Q: What are the two sequences?

A: The target, a polyketide cyclase from Halobacteria (possibly one domain of it): MTTFEYEIEIAAPVERVFAFDSAPENWPRTMAGLRDFEVLSETETGAEMRTTYKLLGIATEMELELTVVEPNAEIAVAIDSDGMRGETRNRYVASGDGTRILHRTEYEMGDSLRDRLLEPVARRYNERQLRAHLENTRDLIEAEIEAETATPA

The starting minibinder, 91 residues long: SFASDFEEFADLLIEYYELRDQAEDNPERAEELAEKIRRVRRRLKRAYRILRNIAENDDRFRANRRARILWELVRRLWRILKEDEGFDDDD

Modelled complex:
């Protein structure tokens, strides 16, 4: 069981951050490893997605299930593939005029000999991708707000 | 240390695949990315050779179980690079 935690501040209201981060169609814009990303179903409280996740040149089909645990406050994303199984939880907390995301991902690598041998590098790669995802999310939202406040015509 | 040299190899391996994926996803940027890819390939090969030299020539290496485990991982990763990505042991 591998655990990754990361905290980031975004200069935007909670409702704005939550709406962006809980919309699966945005995830390929923030996480480079998601290929052939497809939203299979979507309801008010969740979504199912399929993607190909590319890790160190190895492409694996991955199923994702989003659950809105609490609107504007928490989501969970179940992750299921031959190479990895786990869950992400994001909590969204108002912080002054902005939002703090408390991110936690827990997962296990697959049990093949190759997966076990690759695990130290794969873990380092996954942490880099998750951190970049959150930082890209911040950058995209803040750039959008800056463009809106820069006196649109 | 061997562990810090391994971390550099791992970071370069990650960077290599990131650049390769970018070039594959964005064919219009392939020429722009080609020089970066060539540079990372050279650095990755150098990083491998540093680890190999330690494993073959440093007497202290054999007593370090963690280093031996990491070296086995590097050897397997290098085989994948040679088979799939056209790396070689020379130069």
């Amino acid at each position: 069981m591998t655990t990754f935690e990361y905290e980031i501040e975004i200069a935007a209201p909670v409702e704005r951050v939550f709406a962006f981060d809980s919309a699966p169609e945005n995830w390929p814009r923030t996480m480079a490893g998601l290929r052939d990303f497809e939203v299979l179903s979507e309801t008010e409280t969740g979504a199912e997605m399929r993607t190909t996740y590319k890790l160190l040149g190895i492409a694996t089909e991955m199923e994702l299930e989003l659950t809105v645990v609490e609107p504007n406050a928490e989501i969970a994303v179940a992750i299921d593939s031959d190479g990895m199984r786990g869950e992400t939880r994001n909590r969204y907390v108002a912080s002054g005029d902005g939002t703090r995301i408390l991110h936690r991902t827990e997962y296990e690598m697959g049990d093949s000999l190759r997966d076990r041998l690759l695990e130290p590098v794969a873990r380092r790669y996954n942490e880099r991708q998750l951190r970049a995802h959150l930082e890209n999310t911040r950058d995209l939202i803040e750039a959008e707000i800056e463009a809106e406040t820069a006196t649109p015509a | 240390s061997f562990a810090s040299d391994f971390e550099e190899f791992a970071d370069l391996l990650i960077e290599y695949y990131e650049l390769r994926d970018q070039a594959e996803d964005n064919p219009e940027r392939a020429e722009e990315l080609a020089e970066k890819i060539r540079r990372v390939r050279r650095r990755l090969k150098r990083a491998y050779r540093i680890l190999r030299n330690i494993a073959e020539n440093d007497d202290r290496f054999r007593a370090n179980r963690r280093a031996r485990i990491l070296w086995e991982l590097v050897r397997r990763l290098w085989r994948i690079l040679k088979e799939d990505e056209g790396f070689d042991d020379d130069d």

Q: Where do they meet?

A: The binder's first helix lays F6 and I14 against the target's V121, R124, Y125 and R128, and Y17 against the loop at L56 and G57. Its acidic residues pair with the target's R35, K54, R124 and R128. From the binder's fourth helix, L73, R76 and L77 meet a largely hydrophobic patch around the target's L117 and L118. The structures are models, and every effect on binding comes from a calculation, not from an experiment.

Q: What does D21Q do to the starting binder?

A: Predicted binding is reduced. D21, in the first helix, lies against the target's K54 and forms a salt bridge with it. Neutral glutamine rests on the target's G33 instead, which apparently does not repay the lost charge pair.

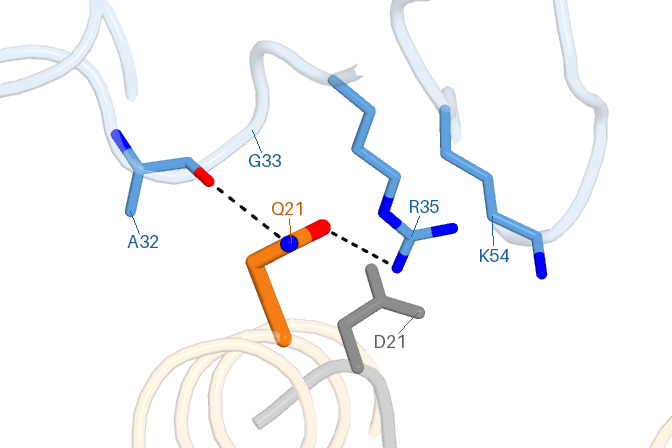
D21Q near target A32, G33, R35 and K54, with the old side chain gray, the new one orange and target residues blue. Here and below, any dashes link polar atoms that lie close in one sampled model; some don't hold up in repeat predictions, and the text doesn't count them.

Q: And A10G, in the same helix?

A: This mutant is expected to be a stronger binder and becomes the running best. Alanine and glycine both only graze the target's V121 and R124, but the binder's F6 now reaches L118, and its E7 gains a salt bridge and a backbone hydrogen bond to R124. Removing the methyl group may let the helix settle more snugly.

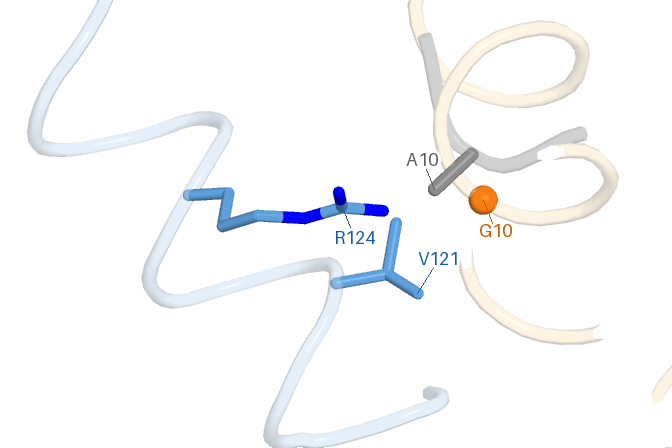
A10G beside target V121 and R124.

Q: What about L73I, in the fourth helix?

A: Predicted binding is greatly reduced. Leucine sits on the target's L118, whereas isoleucine meets P120. The binder's F6 and F9 also lose L118, and E7 loses its salt bridge. Isoleucine is just as hydrophobic but branches nearer the backbone, so shape is the likely problem.

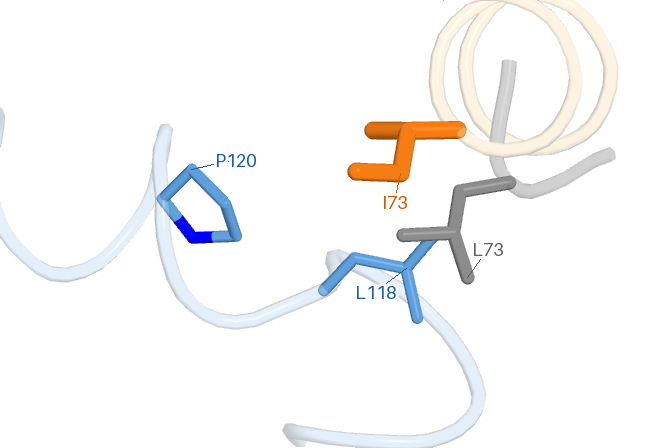
L73I with target L118 and P120.

Q: How does Y17H fare?

A: It is expected to be a much weaker binder. Histidine keeps tyrosine's contacts with the target's L56 and G57, but the pose shifts. The binder's L13 gains L56, while F6 and F9 leave L118 and E7 loses its hydrogen bond. Its R76 also comes near the target's R114, an unfavorable meeting of positive charges.

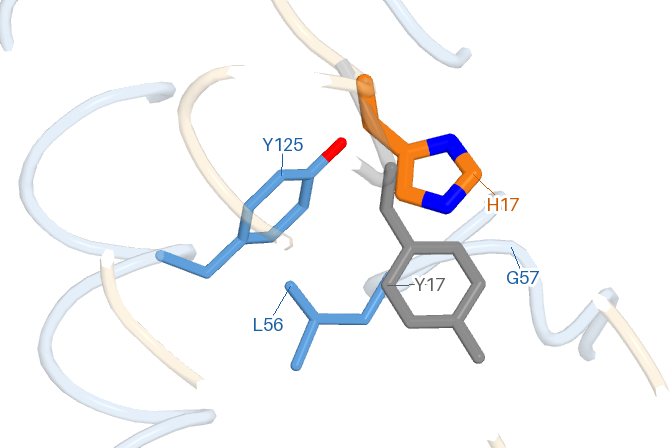
Y17H with target L56, G57 and Y125.

Q: What happens with L70T?

A: Predicted binding is essentially unchanged, and the A10G design remains the running best. This fourth-helix leucine only brushes the target's P120, and threonine makes no lasting contact. Although the binder's E7 loses its salt bridge, position 70 seems to contribute little in this pose.

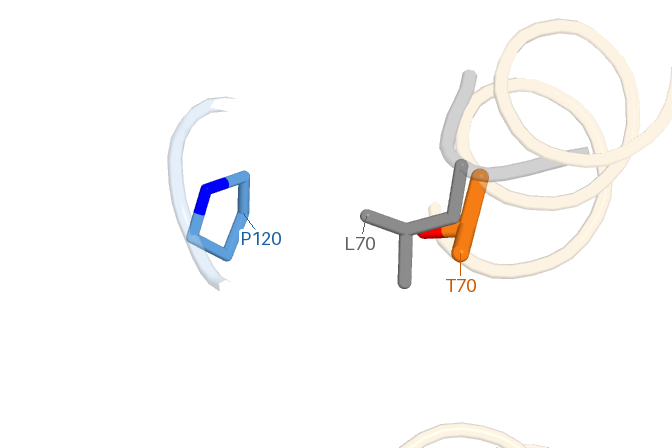
L70T near target P120.

Q: And E18N, in the first helix?

A: The mutant is expected to be a weaker binder. Glutamate lies along the target's R128, pairs with its charge and hydrogen-bonds to Q129. Shorter, uncharged asparagine merely skims Y125 and Q129, suggesting that both reach and negative charge are useful here.

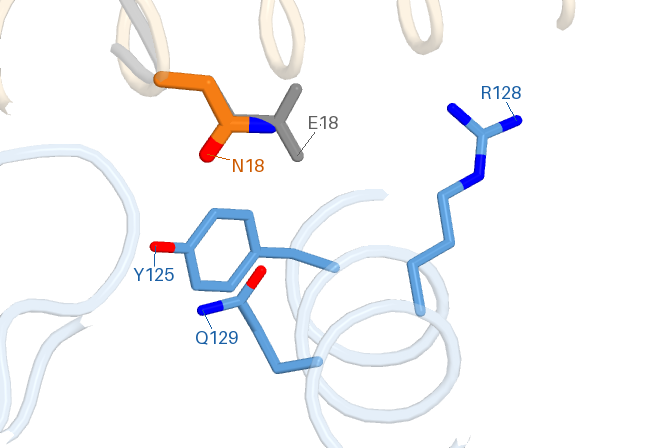
E18N with target Y125, R128 and Q129.

Q: What do Y17H, D21W and R76L do together?

A: Predicted binding is improved, and all three are carried into the running best. W21 trades the salt bridge with K54 for broad ring packing on the target's A32, Y125 and Q129. H17 keeps L56 and exchanges G57 for Y125. Position 76 goes from grazing the target's D115 to grazing I58 and R114.

The pose shifts, taking the binder's F6 and F9 off L118 and bringing L13 onto L56 and I69 onto L113 and R114. Leucine at 76 may avoid the charge repulsion seen with Y17H alone, but this mutant cannot divide the credit among its mutations.

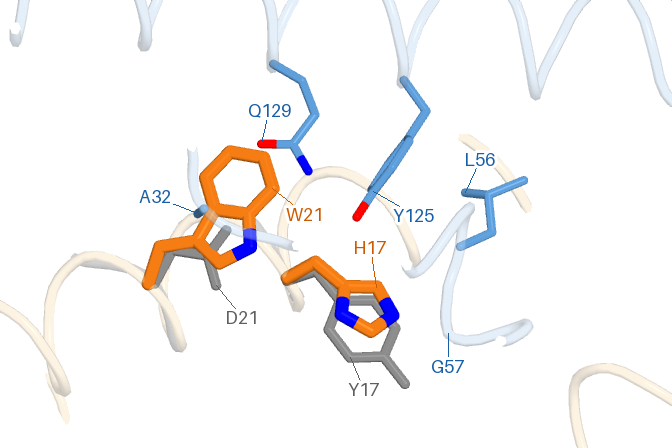
D21W and Y17H with target A32, L56, G57, Y125 and Q129, the old binder laid onto the new pose.

Q: What about L70Q, L73E and D84E together, all in the fourth helix?

A: Predicted binding is sharply reduced. In the running best, L70 covers the target's L117, and L73 contacts R114 and L118. Q70 has no stable partner, while E73 moves to P120 and V121, hydrogen-bonding to the latter's backbone. Position 84 stays at the fringe, near G57. The pose changes, and the binder's H17, W21 and I69 each lose packing. Polar side chains probably suit this oily patch poorly, though no single mutation can be blamed.

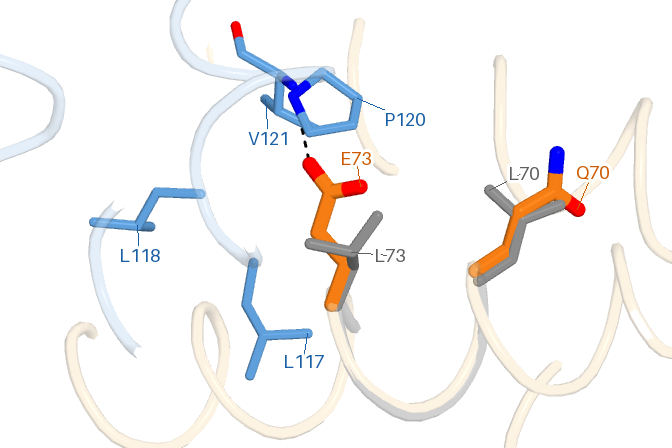
L73E and L70Q with target L117, L118, P120 and V121, the old binder laid onto the new pose.

Q: How does L76I compare with the running best?

A: It is expected to be a far weaker binder. Leucine lightly touches the target's I58 and R114, and isoleucine only R114. The binder's H17 also loses Y125. Leucine's shape may help seat the helix, but these small changes do not fully explain so large an effect.

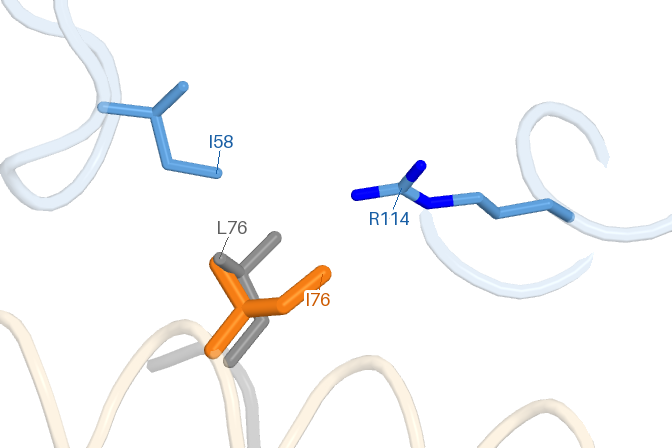
L76I with target I58 and R114.

Q: And D84S?

A: Predicted binding is heavily reduced. Aspartate just reaches the target's K54 and G57, and serine only G57. The binder's L76 settles onto R114, but I69 loses that residue and W21 loses Q129. Attraction to the positive K54 might matter, although no salt bridge is modelled and the cause remains uncertain.

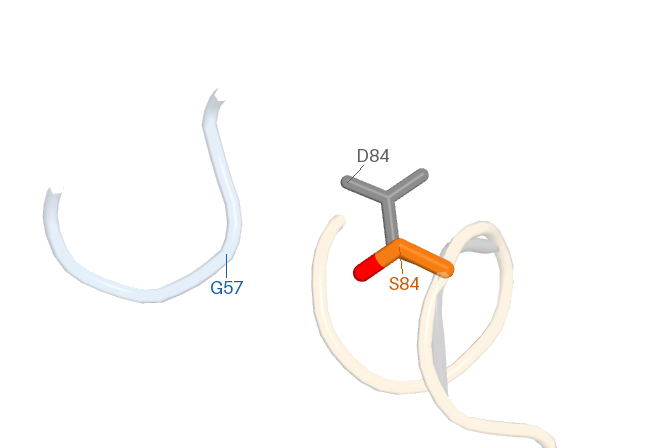
D84S near target G57, the old binder laid onto the new pose.

Q: What does L73M do?

A: A much weaker binder is expected. Methionine meets the target's R114 and L118 just as leucine does, so the contacts do not explain the result. Its more flexible, unbranched chain may fill the space less well.

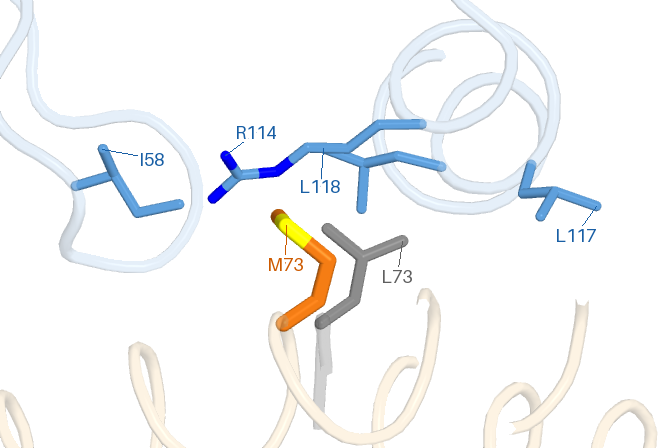
L73M with target I58, R114, L117 and L118.

Q: What about I69L, a turn earlier in that helix?

A: Predicted binding is again greatly reduced. Isoleucine nestles against the target's L113, R114 and L117, while leucine misses R114. The binder's I14 gains L56, but H17 loses Y125 and W21 loses Q129. The position of one branch seems to influence how both helices sit.

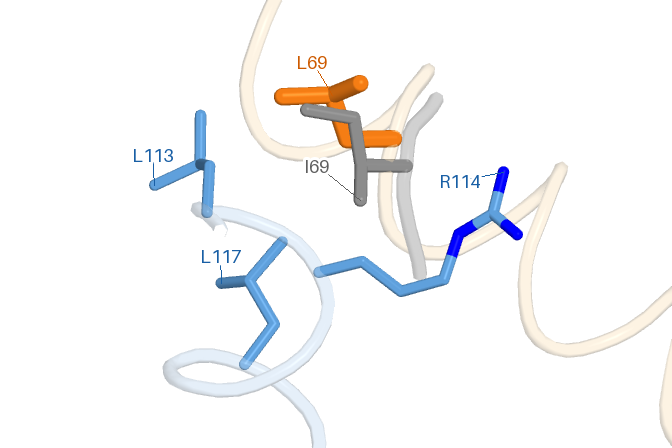
I69L with target L113, R114 and L117.

Q: How does L77Q fare?

A: This mutant is expected to be a far weaker binder. Leucine rests on the target's I58, whereas glutamine meets L118 in an altered pose. The binder's F6 and F9 regain L118, but I69 comes away from L113, R114 and L117. A polar amide is presumably a poor partner for the hydrophobic I58.

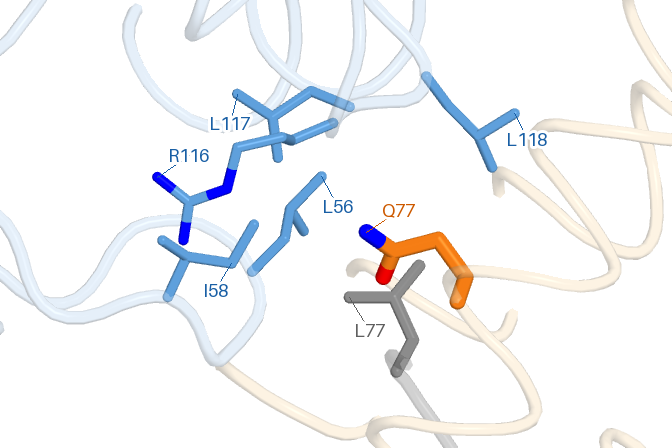
L77Q with target L56, I58, R116, L117 and L118.

Q: And W21Q, in the first helix?

A: Predicted binding is greatly reduced. Tryptophan spreads over the target's A32, Y125 and Q129. With glutamine the complex cannot be placed reliably, so the new contacts are unknown. The result suggests that the large ring anchors this arrangement.

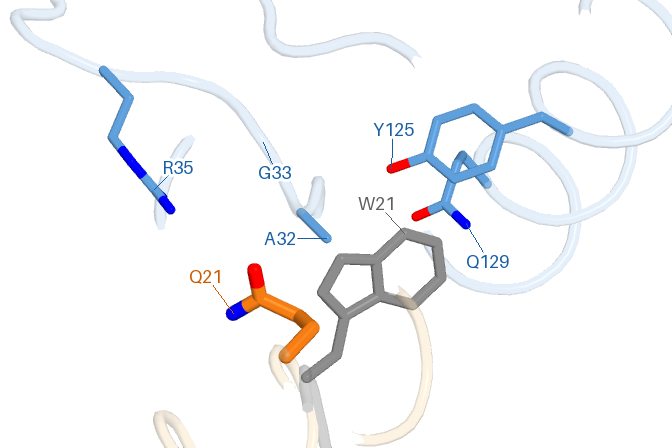
W21Q with target A32, G33, R35, Y125 and Q129.

Q: What happens with E18R?

A: It is expected to be a much weaker binder. The packing and salt bridge with the target's R128 disappear, and the new arginine finds no consistent partner. Like charges probably repel, which agrees with E18N in pointing to a need for an acid here.

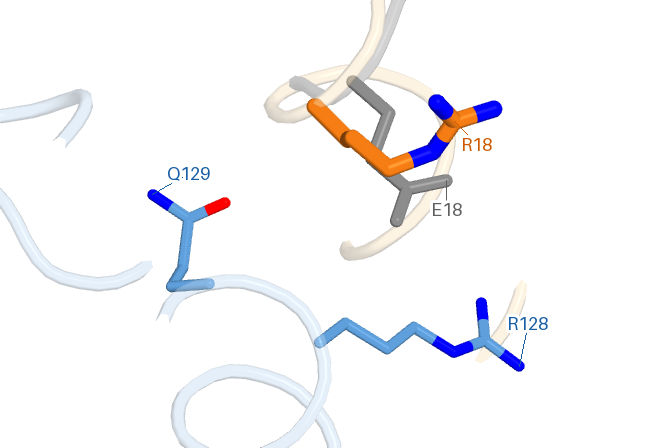
E18R with target R128 and Q129.

Q: What about L13Y?

A: Predicted binding is sharply reduced. Tyrosine keeps leucine's contact with the target's L56 and adds a hydrogen bond to its backbone. However, the pose moves, separating the binder's H17 from Y125, W21 from Q129 and I69 from L113. Accommodating the bulkier ring appears to cost more than the new bond provides.

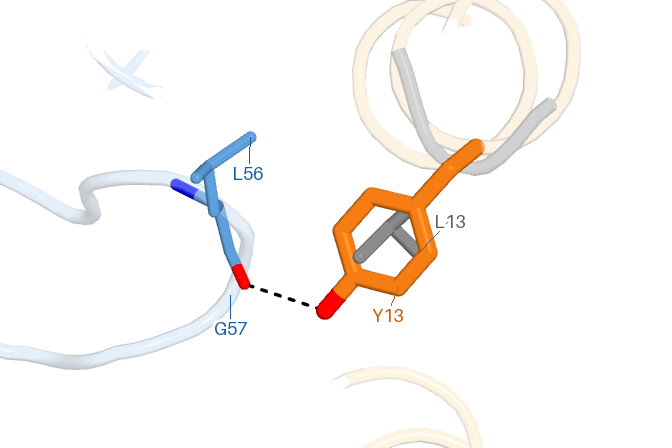
L13Y with target L56 and G57.

Q: And L76R, which restores the starting residue?

A: A far weaker binder is expected. Arginine replaces leucine's light contacts with a salt bridge to the target's D115. The binder shifts, and its H17 loses Y125, E18 its packing on R128, and W21 its contact with Q129. Because only position 76 changes, this supports a real contribution from leucine alongside H17 and W21.

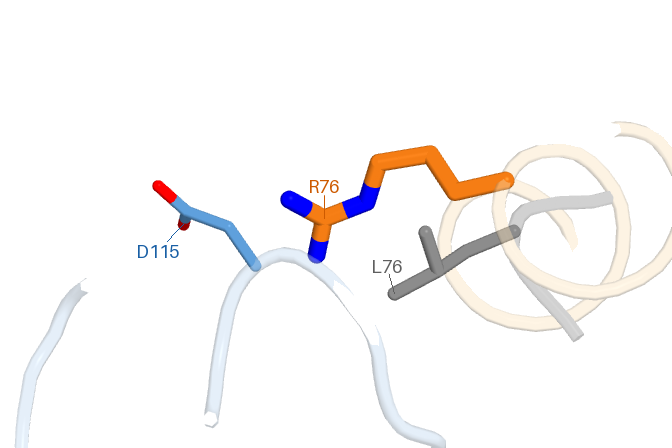
L76R with target D115, the old binder laid onto the new pose.

Q: What does F61P do, in the third helix?

A: Predicted binding is improved, making this the running best. Neither side chain has lasting contact with the target, but the binder's D25 gains a hydrogen bond to the target's N136. Proline restricts the backbone and may subtly reposition the helices, though the contacts do not establish that.

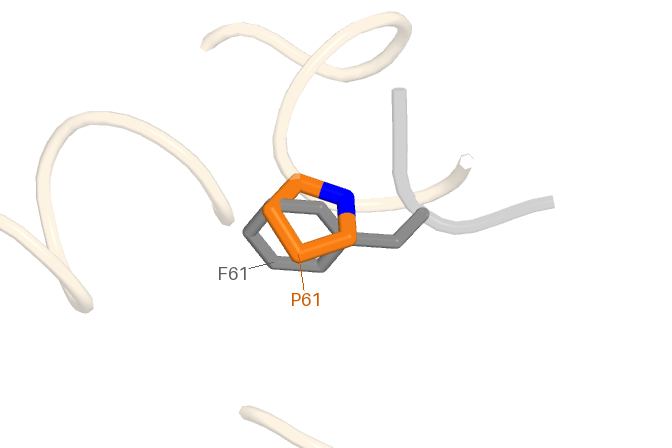
F61P, with no target residue close enough to be drawn.

Q: Which design is best overall?

A: The one carrying A10G, Y17H, D21W, F61P and R76L. Its predicted binding is greatly improved over the start, and its interface is modelled with confidence.

Its sequence: SFASDFEEFGDLLIEYHELRWQAEDNPERAEELAEKIRRVRRRLKRAYRILRNIAENDDRPRANRRARILWELVRLLWRILKEDEGFDDDD

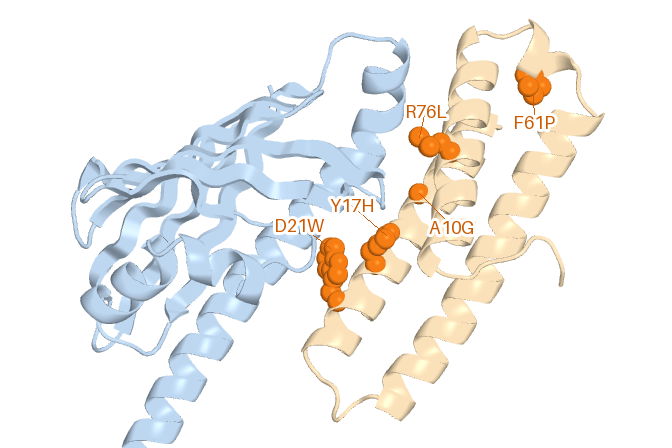
The final complex, with the target pale blue, the binder pale orange and side chains that differ from the start as orange spheres.

Q: What does this target want from a binder?

A: On the binder's first helix, the predictions favor a large aromatic at 21, where tryptophan covers the target's A32, Y125, R128, Q129 and A132. They favor glutamate at 18 for R128, glycine over alanine at 10, and leucine over tyrosine at 13 against L56. Histidine at 17 is favored only in the company of W21 and L76. The binder's F6 and I14 add packing around V121, while E7 and D11 pair with R124, though none of these is varied.

On the fourth helix, they favor hydrophobic side chains of particular shapes: isoleucine at 69 and leucine at 73 for the target's patch from L113 to L118, and leucines at 76 and 77 for I58. Aspartate at 84 and proline at 61 are also preferred, for less clear reasons.

The predictions argue against polar residues on that hydrophobic face, positive charge near the target's R128 or R114, and assuming that leucine, isoleucine and methionine are interchangeable. They also disfavor a new hydrogen bond or salt bridge that comes at the price of packing elsewhere.